Q: A phenylalanine ends the chain of this target, a DUF4348 domain-containing protein from Xylella, and lies within the site facing a 79-residue minibinder.

The target is: MAYTVAAVAPDAQKNQSHATTTPSVPCPGKDFPSFLEKFSNDVTIQRAFTTYPLIKHQYDITAQPEPKEFIQILQREQIEFPVMPLSQERSKIPLDIEVIKLTSNKAQVRVFKEDTDYQTSYLFKKKGCWKLVEIDNHSF

The starting binder is: GLLSNQIVKALRIKYKALGYEDFFLKEVAKLEKRNDEIRKAAKKAGSIEARIAAHAQKRKEFRALVRDLNETKAKIEAQ

A model of the two together, with the target as the first chain:
């Protein structure tokens, strides 16, 4: 429609089989590694393929007598993107990405800095497309 | 190292104000040495599972250090 040259688009033949029902973009990648490559490198993909509300395990660093874990249920407006550091930031810190579990419909990824206390886990589920469903902040 | 951690920095300020910064630094150094041992053992084992377990162990021991330091601080303040 944006290019609207009638020579290409006057075709009244509409294929409903091509309609994507949920996201306005196609699923990123056909398998999890391809999805993760796109998700980890593009904030627009992160916004589109995160589930809302997002479950985030976090620490209350002010809790006494010791830091205490708690769970946040985050609406879209409460989430600061990117939720996963993008490639430029990962190169600078540096941070590594590792897939630690992968099944046909679930994946778990860790983002960490070797030899430090920095580690965050990301849980993905596939329901049509892969989507981020949970973040677990293991950093201390 | 641990001295750049925000919780540790906050506790350092409190211990310094109490006149016990040297004690504090010694306790942190003990955990840093312990963390190095945990990390080296995990690297020798070589598996992803070993590295994940090592991180969990370091985190558990860090929480225990923070707890012990808060309890000790309270005892010092009560003197």
């Amino acid at each position: 429609m944006a290019y609207t040259v009638a020579a290409v688009a006057p075709d009244a033949q509409k294929n409903q089989s091509h309609a994507t029902t949920t996201p306005s973009v196609p699923c990123p990648g056909k398998d999890f590694p391809s999805f993760l490559e796109k998700f980890s490198n593009d904030v627009t993909i992160q916004r589109a393929f995160t589930t809302y509300p997002l479950i985030k395990h976090q620490y209350d660093i002010t809790a006494q007598p010791e830091p205490k874990e708690f769970i946040q249920i985050l609406q879209r407006e409460q989430i600061e993107f990117p939720v996963m550091p993008l490639s430029q930031e990962r190169s600078k810190i540096p941070l590594d990405i590792e897939v630690i579990k992968l099944t046909s419909n679930k994946a778990q990824v860790r983002v960490f800095k070797e030899d430090t206390d920095y580690q965050t886990s990301y849980l993905f589920k596939k329901k049509g497309c892969w989507k981020l469903v949970e973040i677990d902040n293991h950093s201390f | 190292g641990l001295l750049s951690n925000q919780i540790v920095k906050a506790l350092r300020i409190k211990y310094k104000a109490l006149g016990y910064e040297d004690f504090f630094l010694k306790e942190v150094a003990k955990l840093e040495k312990r963390n190095d041992e945990i990390r080296k053992a995990a690297k020798k084992a070589g598996s992803i599972e070993a590295r994940i377990a090592a991180h969990a162990q370091k985190r558990k021991e860090f929480r225990a250090l923070v707890r012990d330091l808060n309890e000790t601080k309270a005892k010092i303040e009560a003197q």

How do they meet?

A: The binder's third helix runs past that residue, Phe140, between the target's strand residues Glu98 and Ile100 and its loop from Gln64 to Pro67. All structures and outcomes here are computed, with no measured affinity behind them.

Q: What does R59K+R63F do to the binder?

A: It gives a better predicted binder, and both edits carry forward. On helix 3, Lys59 keeps the hydrogen bonds to target Tyr59 and His138 but drops a salt bridge to Glu69. Phe63 trades polar contacts, including a salt bridge to target Glu66, for packing against Tyr59 and Pro67. Those rings plausibly suit an aromatic neighbour, though neither edit can be credited alone.

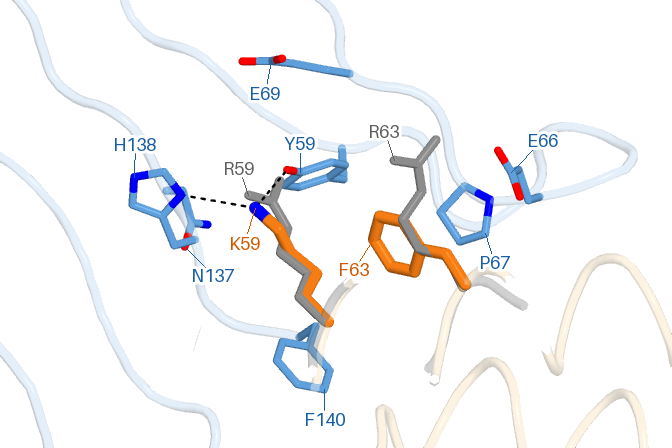
R59K+R63F near target Tyr59, Pro67 and His138, with old side chains gray, new ones orange and target residues blue. The close-ups each come from a single predicted structure, whose polar contacts are dashed; the text goes by what most predictions agree on, which may be fewer bonds.

Q: And R39D+K43G, on helix 2?

A: Predicted binding is about the same, so the best design so far stays. Arg39 only grazes target Asp115, and neither Lys43 nor the replacements hold a steady contact, so there seems little to lose.

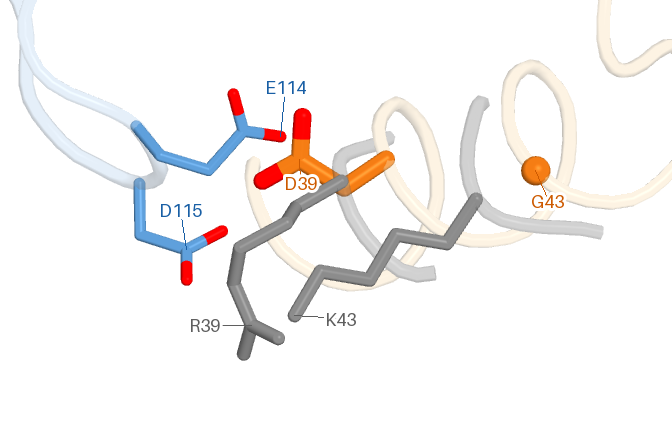
R39D+K43G near target Glu114 and Asp115.

Q: What about I48K+H55K?

A: This is a far poorer predicted binder, with no reliable placement on the target. Before the edits, Ile48 rests on target Glu98 and Ile100, while His55 nestles among Asp117, Gln119, His138 and Phe140, hydrogen bonding to the first two. Flexible, charged lysines may fit one or both helix 3 sites badly.

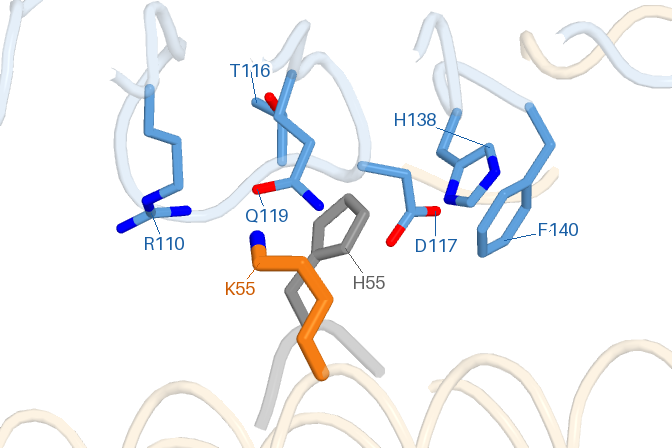
H55K among target Asp117, Gln119, His138 and Phe140.

Q: How does S4W+H55T fare?

A: It makes a poorer predicted binder. In the binder's opening loop, Trp4 keeps serine's backbone hydrogen bond and packing with target Phe140. Thr55 still touches target Gln119 and Phe140 but loses histidine's hydrogen bonds and its contact with His138, the likelier cost.

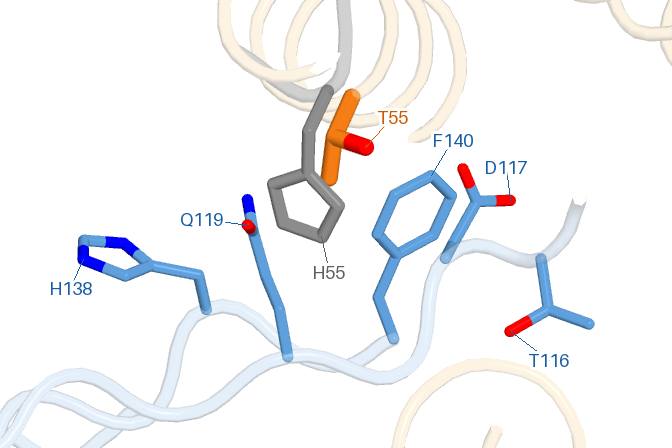
H55T beside target Asp117, Gln119 and Phe140.

Q: And H55R+F62S?

A: The result is a far poorer predicted binder, whose position is uncertain. Both original rings lie against target Phe140. Arginine may be too long for histidine's niche, and serine too small to cover the phenylalanine, but their effects cannot be separated.

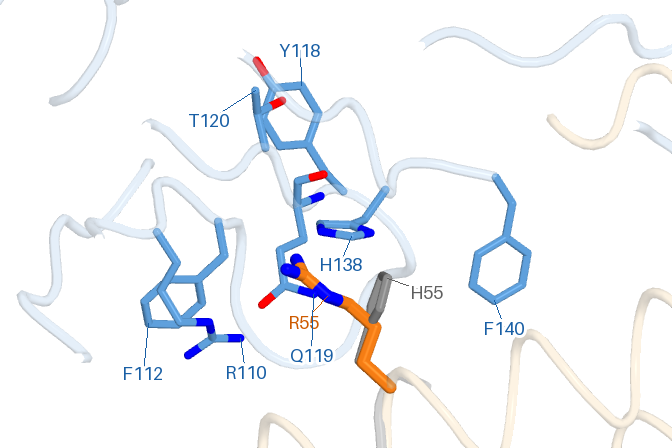
H55R, with the variant laid onto the earlier design's pose, near target Gln119, His138 and Phe140.

Q: What happens with R51Y+I52S?

A: Predicted binding is far poorer, and no trustworthy pose emerges. The edits remove Arg51, which forms a salt bridge with target Glu98, and Ile52, which leans on target Ile100 and Arg110. A small polar serine probably covers that surface poorly.

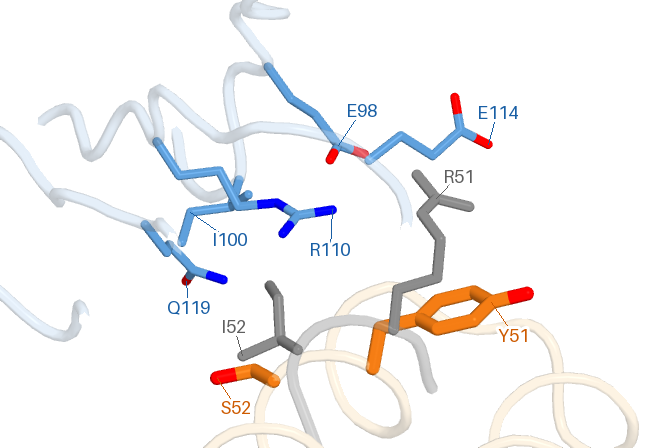
R51Y+I52S near target Glu98, Ile100 and Arg110.

Q: What of Q6E+N70Y?

A: That variant is a poorer predicted binder. Gln6, on helix 1, has only a faint contact with target Ile61 to lose. Asn70, late in helix 3, hydrogen bonds to target Gln64 and the Pro65 backbone, whereas tyrosine merely rests against Gln64. The small amide seems better matched to this loop.

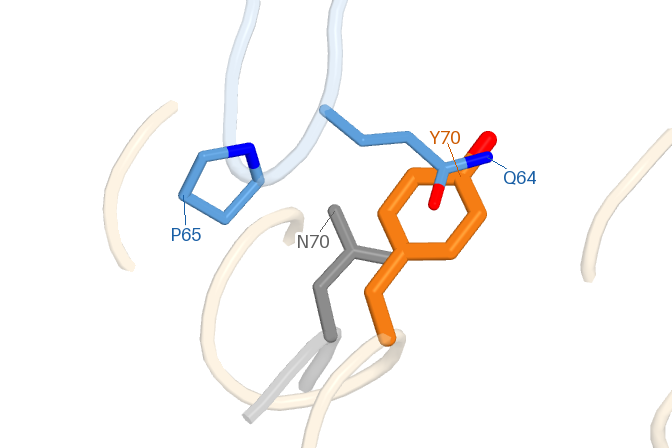
N70Y beside target Gln64 and Pro65.

Q: And L2F+F63L?

A: A poorer predicted binder results. Binder loop position 2 loses a glancing touch on target Phe140. Leu63 keeps target Pro67 but no longer reaches Tyr59, suggesting that a ring spanning both is useful.

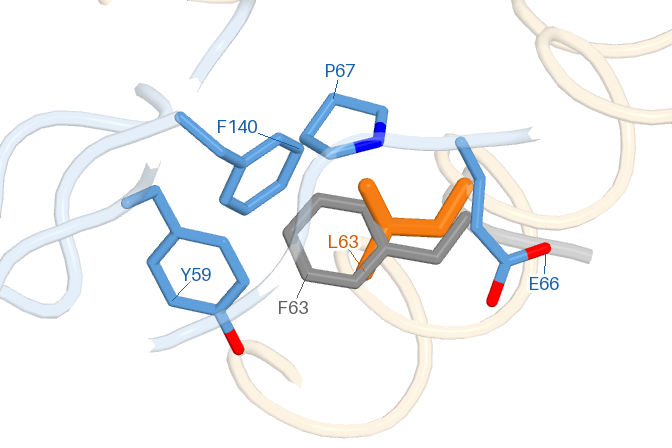
F63L near target Tyr59 and Pro67.

Q: How about R51E+H55F?

A: It is a far poorer predicted binder and cannot be placed reliably. Glu51 would put a negative charge near target Glu98, arginine's former partner. Phe55 keeps a ring but lacks the nitrogens that let histidine's side chain hydrogen bond. Either could be responsible.

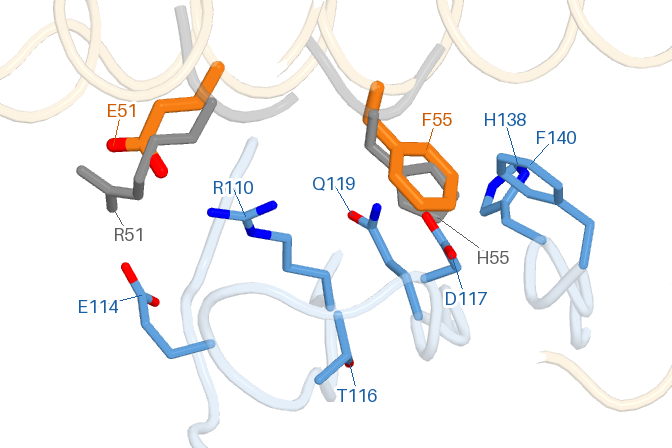
R51E+H55F near target Arg110, Asp117 and Gln119.

Q: What does R51S+E71L do?

A: It yields a better predicted binder and becomes the best design so far. Arg51 pairs with target Glu98 but also sits near the positive Arg110. Serine gives up the salt bridge and hydrogen bonds to target Arg110 and Glu114. Leu71 meets target Pro65, where glutamate has no steady contact. Less repulsion, added nonpolar contact or both may explain the gain.

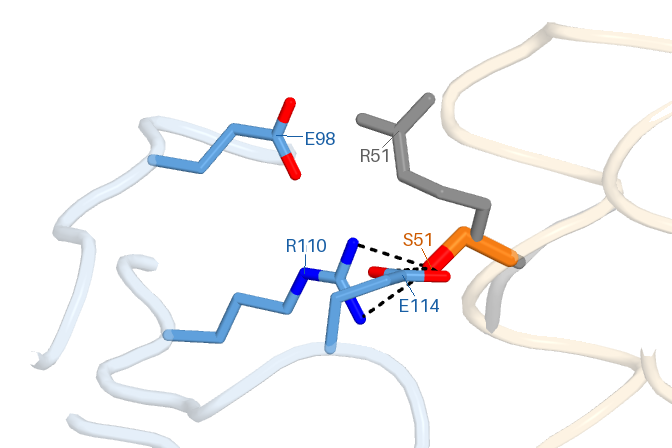
R51S among target Glu98, Arg110 and Glu114.

Q: And R39W+R67V?

A: This pair makes a far poorer predicted binder. Trp39 touches target Asp115 as arginine does. Arg67 lies along target Pro65 and Glu66, but valine reaches only Glu66, and binder Asn70 and Leu71 also lose their packing against Pro65. The helix's hold on this loop appears to loosen.

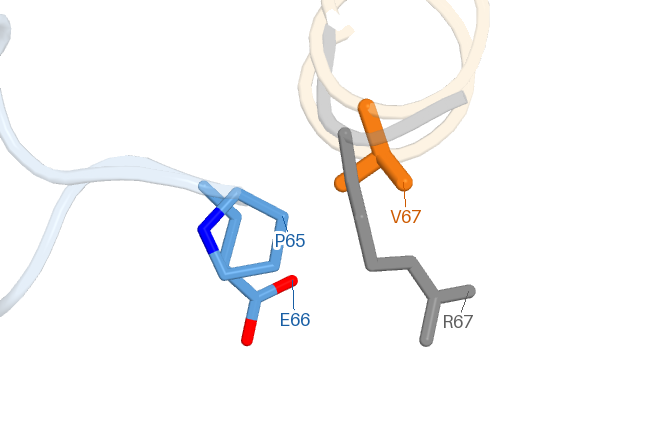
R67V beside target Pro65 and Glu66.

Q: What about I7F+F62L?

A: Predicted binding is far poorer. On helix 1, Phe7 adds target Pro67 and Phe140 to the existing Ile61 contact, and Leu62 still meets Phe140. Binder Lys59 loses its hydrogen bond to target His138, but the contacts do not readily explain so large a drop.

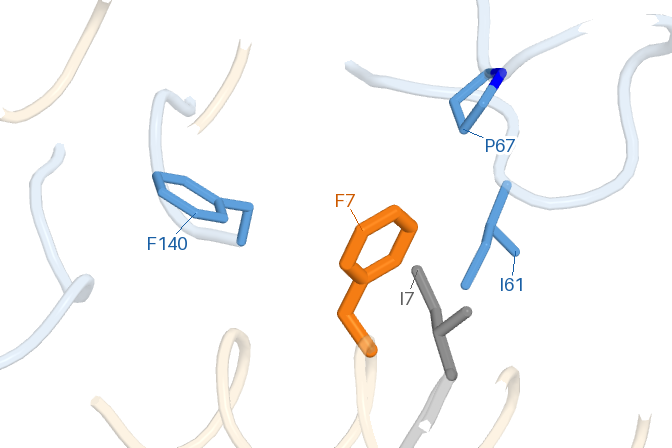
I7F near target Ile61, Pro67 and Phe140.

Q: How does I52V+V66A compare?

A: It is a poorer predicted binder. Val52 keeps target Arg110 but loses Ile100, and Ala66 only skims target Pro67, where valine sits snugly. Shortening these side chains probably leaves the interface less well filled.

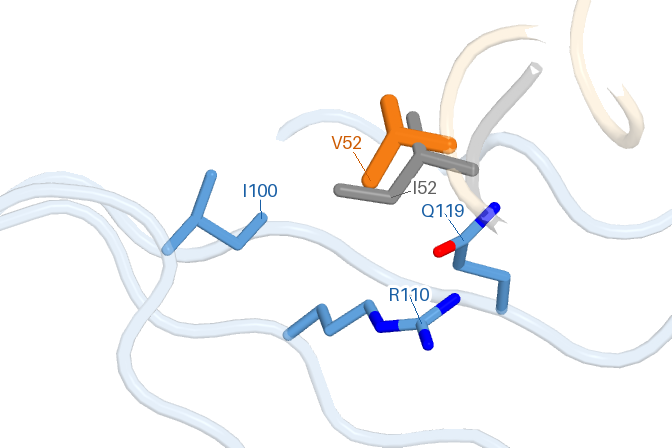
I52V near target Ile100 and Arg110.

Q: And I48E+I52E?

A: The variant is a far poorer predicted binder. Glu48 gains a salt bridge to target Arg110 but sits near the like-charged Glu98. Glu52 hardly reaches target Ile100 and Arg110, isoleucine's partners, and binder Ser51 loses its hydrogen bonds. Despite its charged residues, this patch seems to prefer nonpolar cover.

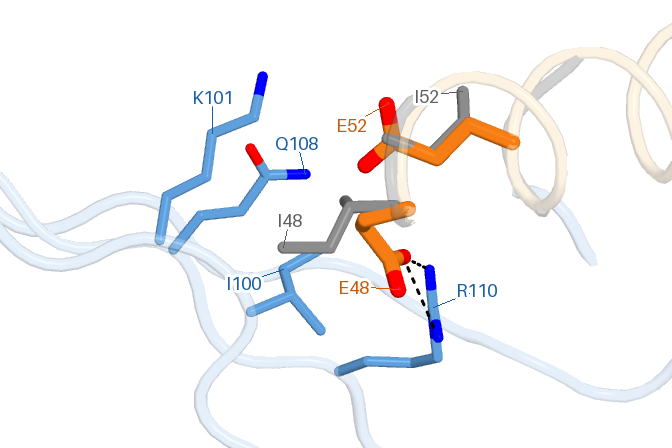
I48E+I52E, with the old binder laid onto the new pose, near target Ile100 and Arg110.

Q: What comes of I52L+K58R?

A: A better predicted binder, and both edits are kept. Leu52 retains the contacts with target Ile100 and Arg110. Lys58 only brushes the target, whereas arginine's broad, charged tip can engage several partners, and Arg58 hydrogen bonds to the target's Thr116 backbone and forms a salt bridge with Asp117. Binder Arg39 also pairs with Asp117. These links may explain the gain, though leucine's shape could contribute.

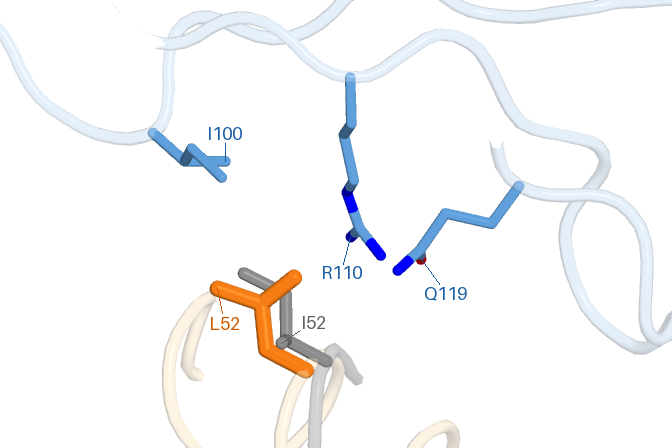
I52L beside target Ile100, Arg110 and Gln119.

Q: And I48H+K59V?

A: That is a far poorer predicted binder. His48 keeps isoleucine's contacts and adds a hydrogen bond to target Glu98. Val59 still touches target Tyr59 and Phe140 but cannot make lysine's hydrogen bonds to Tyr59 and His138. That loss is a plausible cause, although contacts elsewhere shift too.

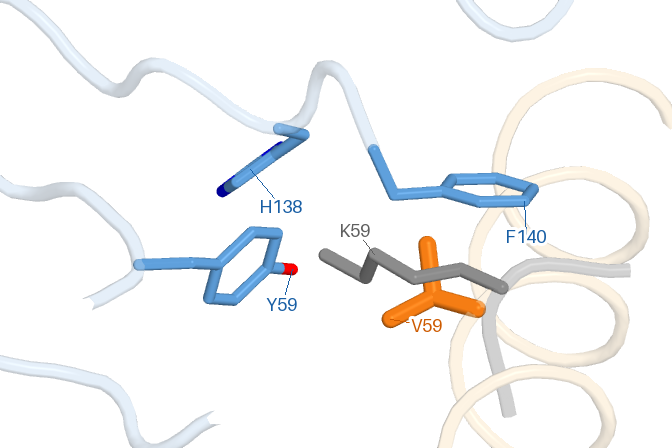
K59V among target Tyr59, His138 and Phe140.

Q: What about H55L+N70Q?

A: It comes out a far poorer predicted binder. Of histidine's target partners, Leu55 keeps only Gln119. Gln70, one carbon longer than asparagine, touches target Gln64 but loses the hydrogen bonds to it and Pro65. Both sites seem to need precisely placed polar groups.

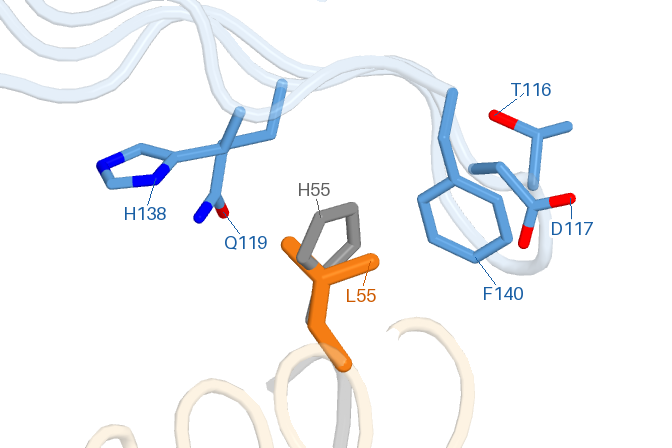
H55L near target Asp117, Gln119 and His138.

Q: How does F62W+F63S fare?

A: It is a poorer predicted binder. Trp62 extends from target Phe140 to Tyr59 and Pro67, while Ser63 swaps phenylalanine's packing against those residues for a hydrogen bond to Tyr59. The larger ring at 62 apparently does not make up for the one lost at 63.

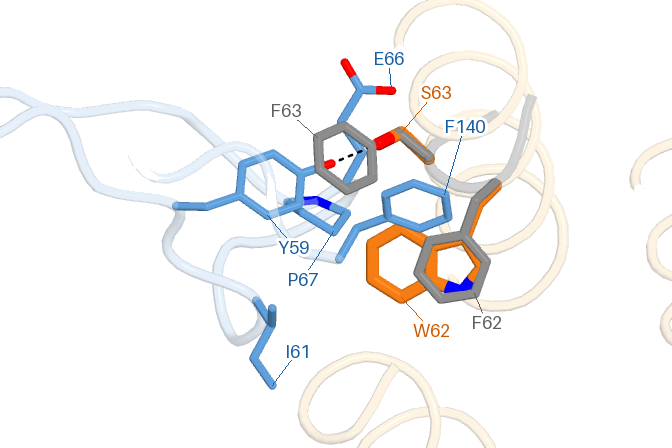
F62W+F63S near target Tyr59, Pro67 and Phe140.

Q: Which design ranks highest overall?

A: The one carrying R51S+I52L+K58R+R59K+R63F+E71L, a far better predicted binder than the start.

Its sequence is: GLLSNQIVKALRIKYKALGYEDFFLKEVAKLEKRNDEIRKAAKKAGSIEASLAAHAQRKKEFFALVRDLNLTKAKIEAQ

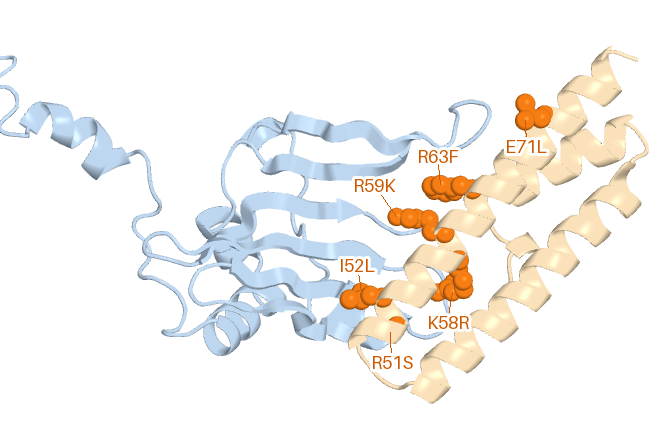
The whole final complex, with the target pale blue, the binder pale orange and side chains that differ from the start as orange spheres.

Q: What does this target want from a binder?

A: The predictions favor an interface carried by helix 3, though paired edits make each preference an inference. At one end, they favor nonpolar Ile48 and Leu52 over target Ile100, with a small, neutral Ser51 beside target Arg110. In the middle, they favor His55 in its niche by target Phe140, Arg58 reaching target Asp117, and Lys59 hydrogen bonding to target Tyr59 and His138. Binder Phe62 and Phe63 supply aromatic cover for the target's rings. Along the target's Gln64 to Pro67 loop, the favored binder residues are Val66 and Leu71 for packing, Arg67 for reach and Asn70 for hydrogen bonds.

Every variant that replaces His55 is a poorer predicted binder. The predictions also disfavor acidic residues at 48 and 52, smaller side chains at 52, 62, 63, 66 and 67, and losing the hydrogen bonds at 59 or 70.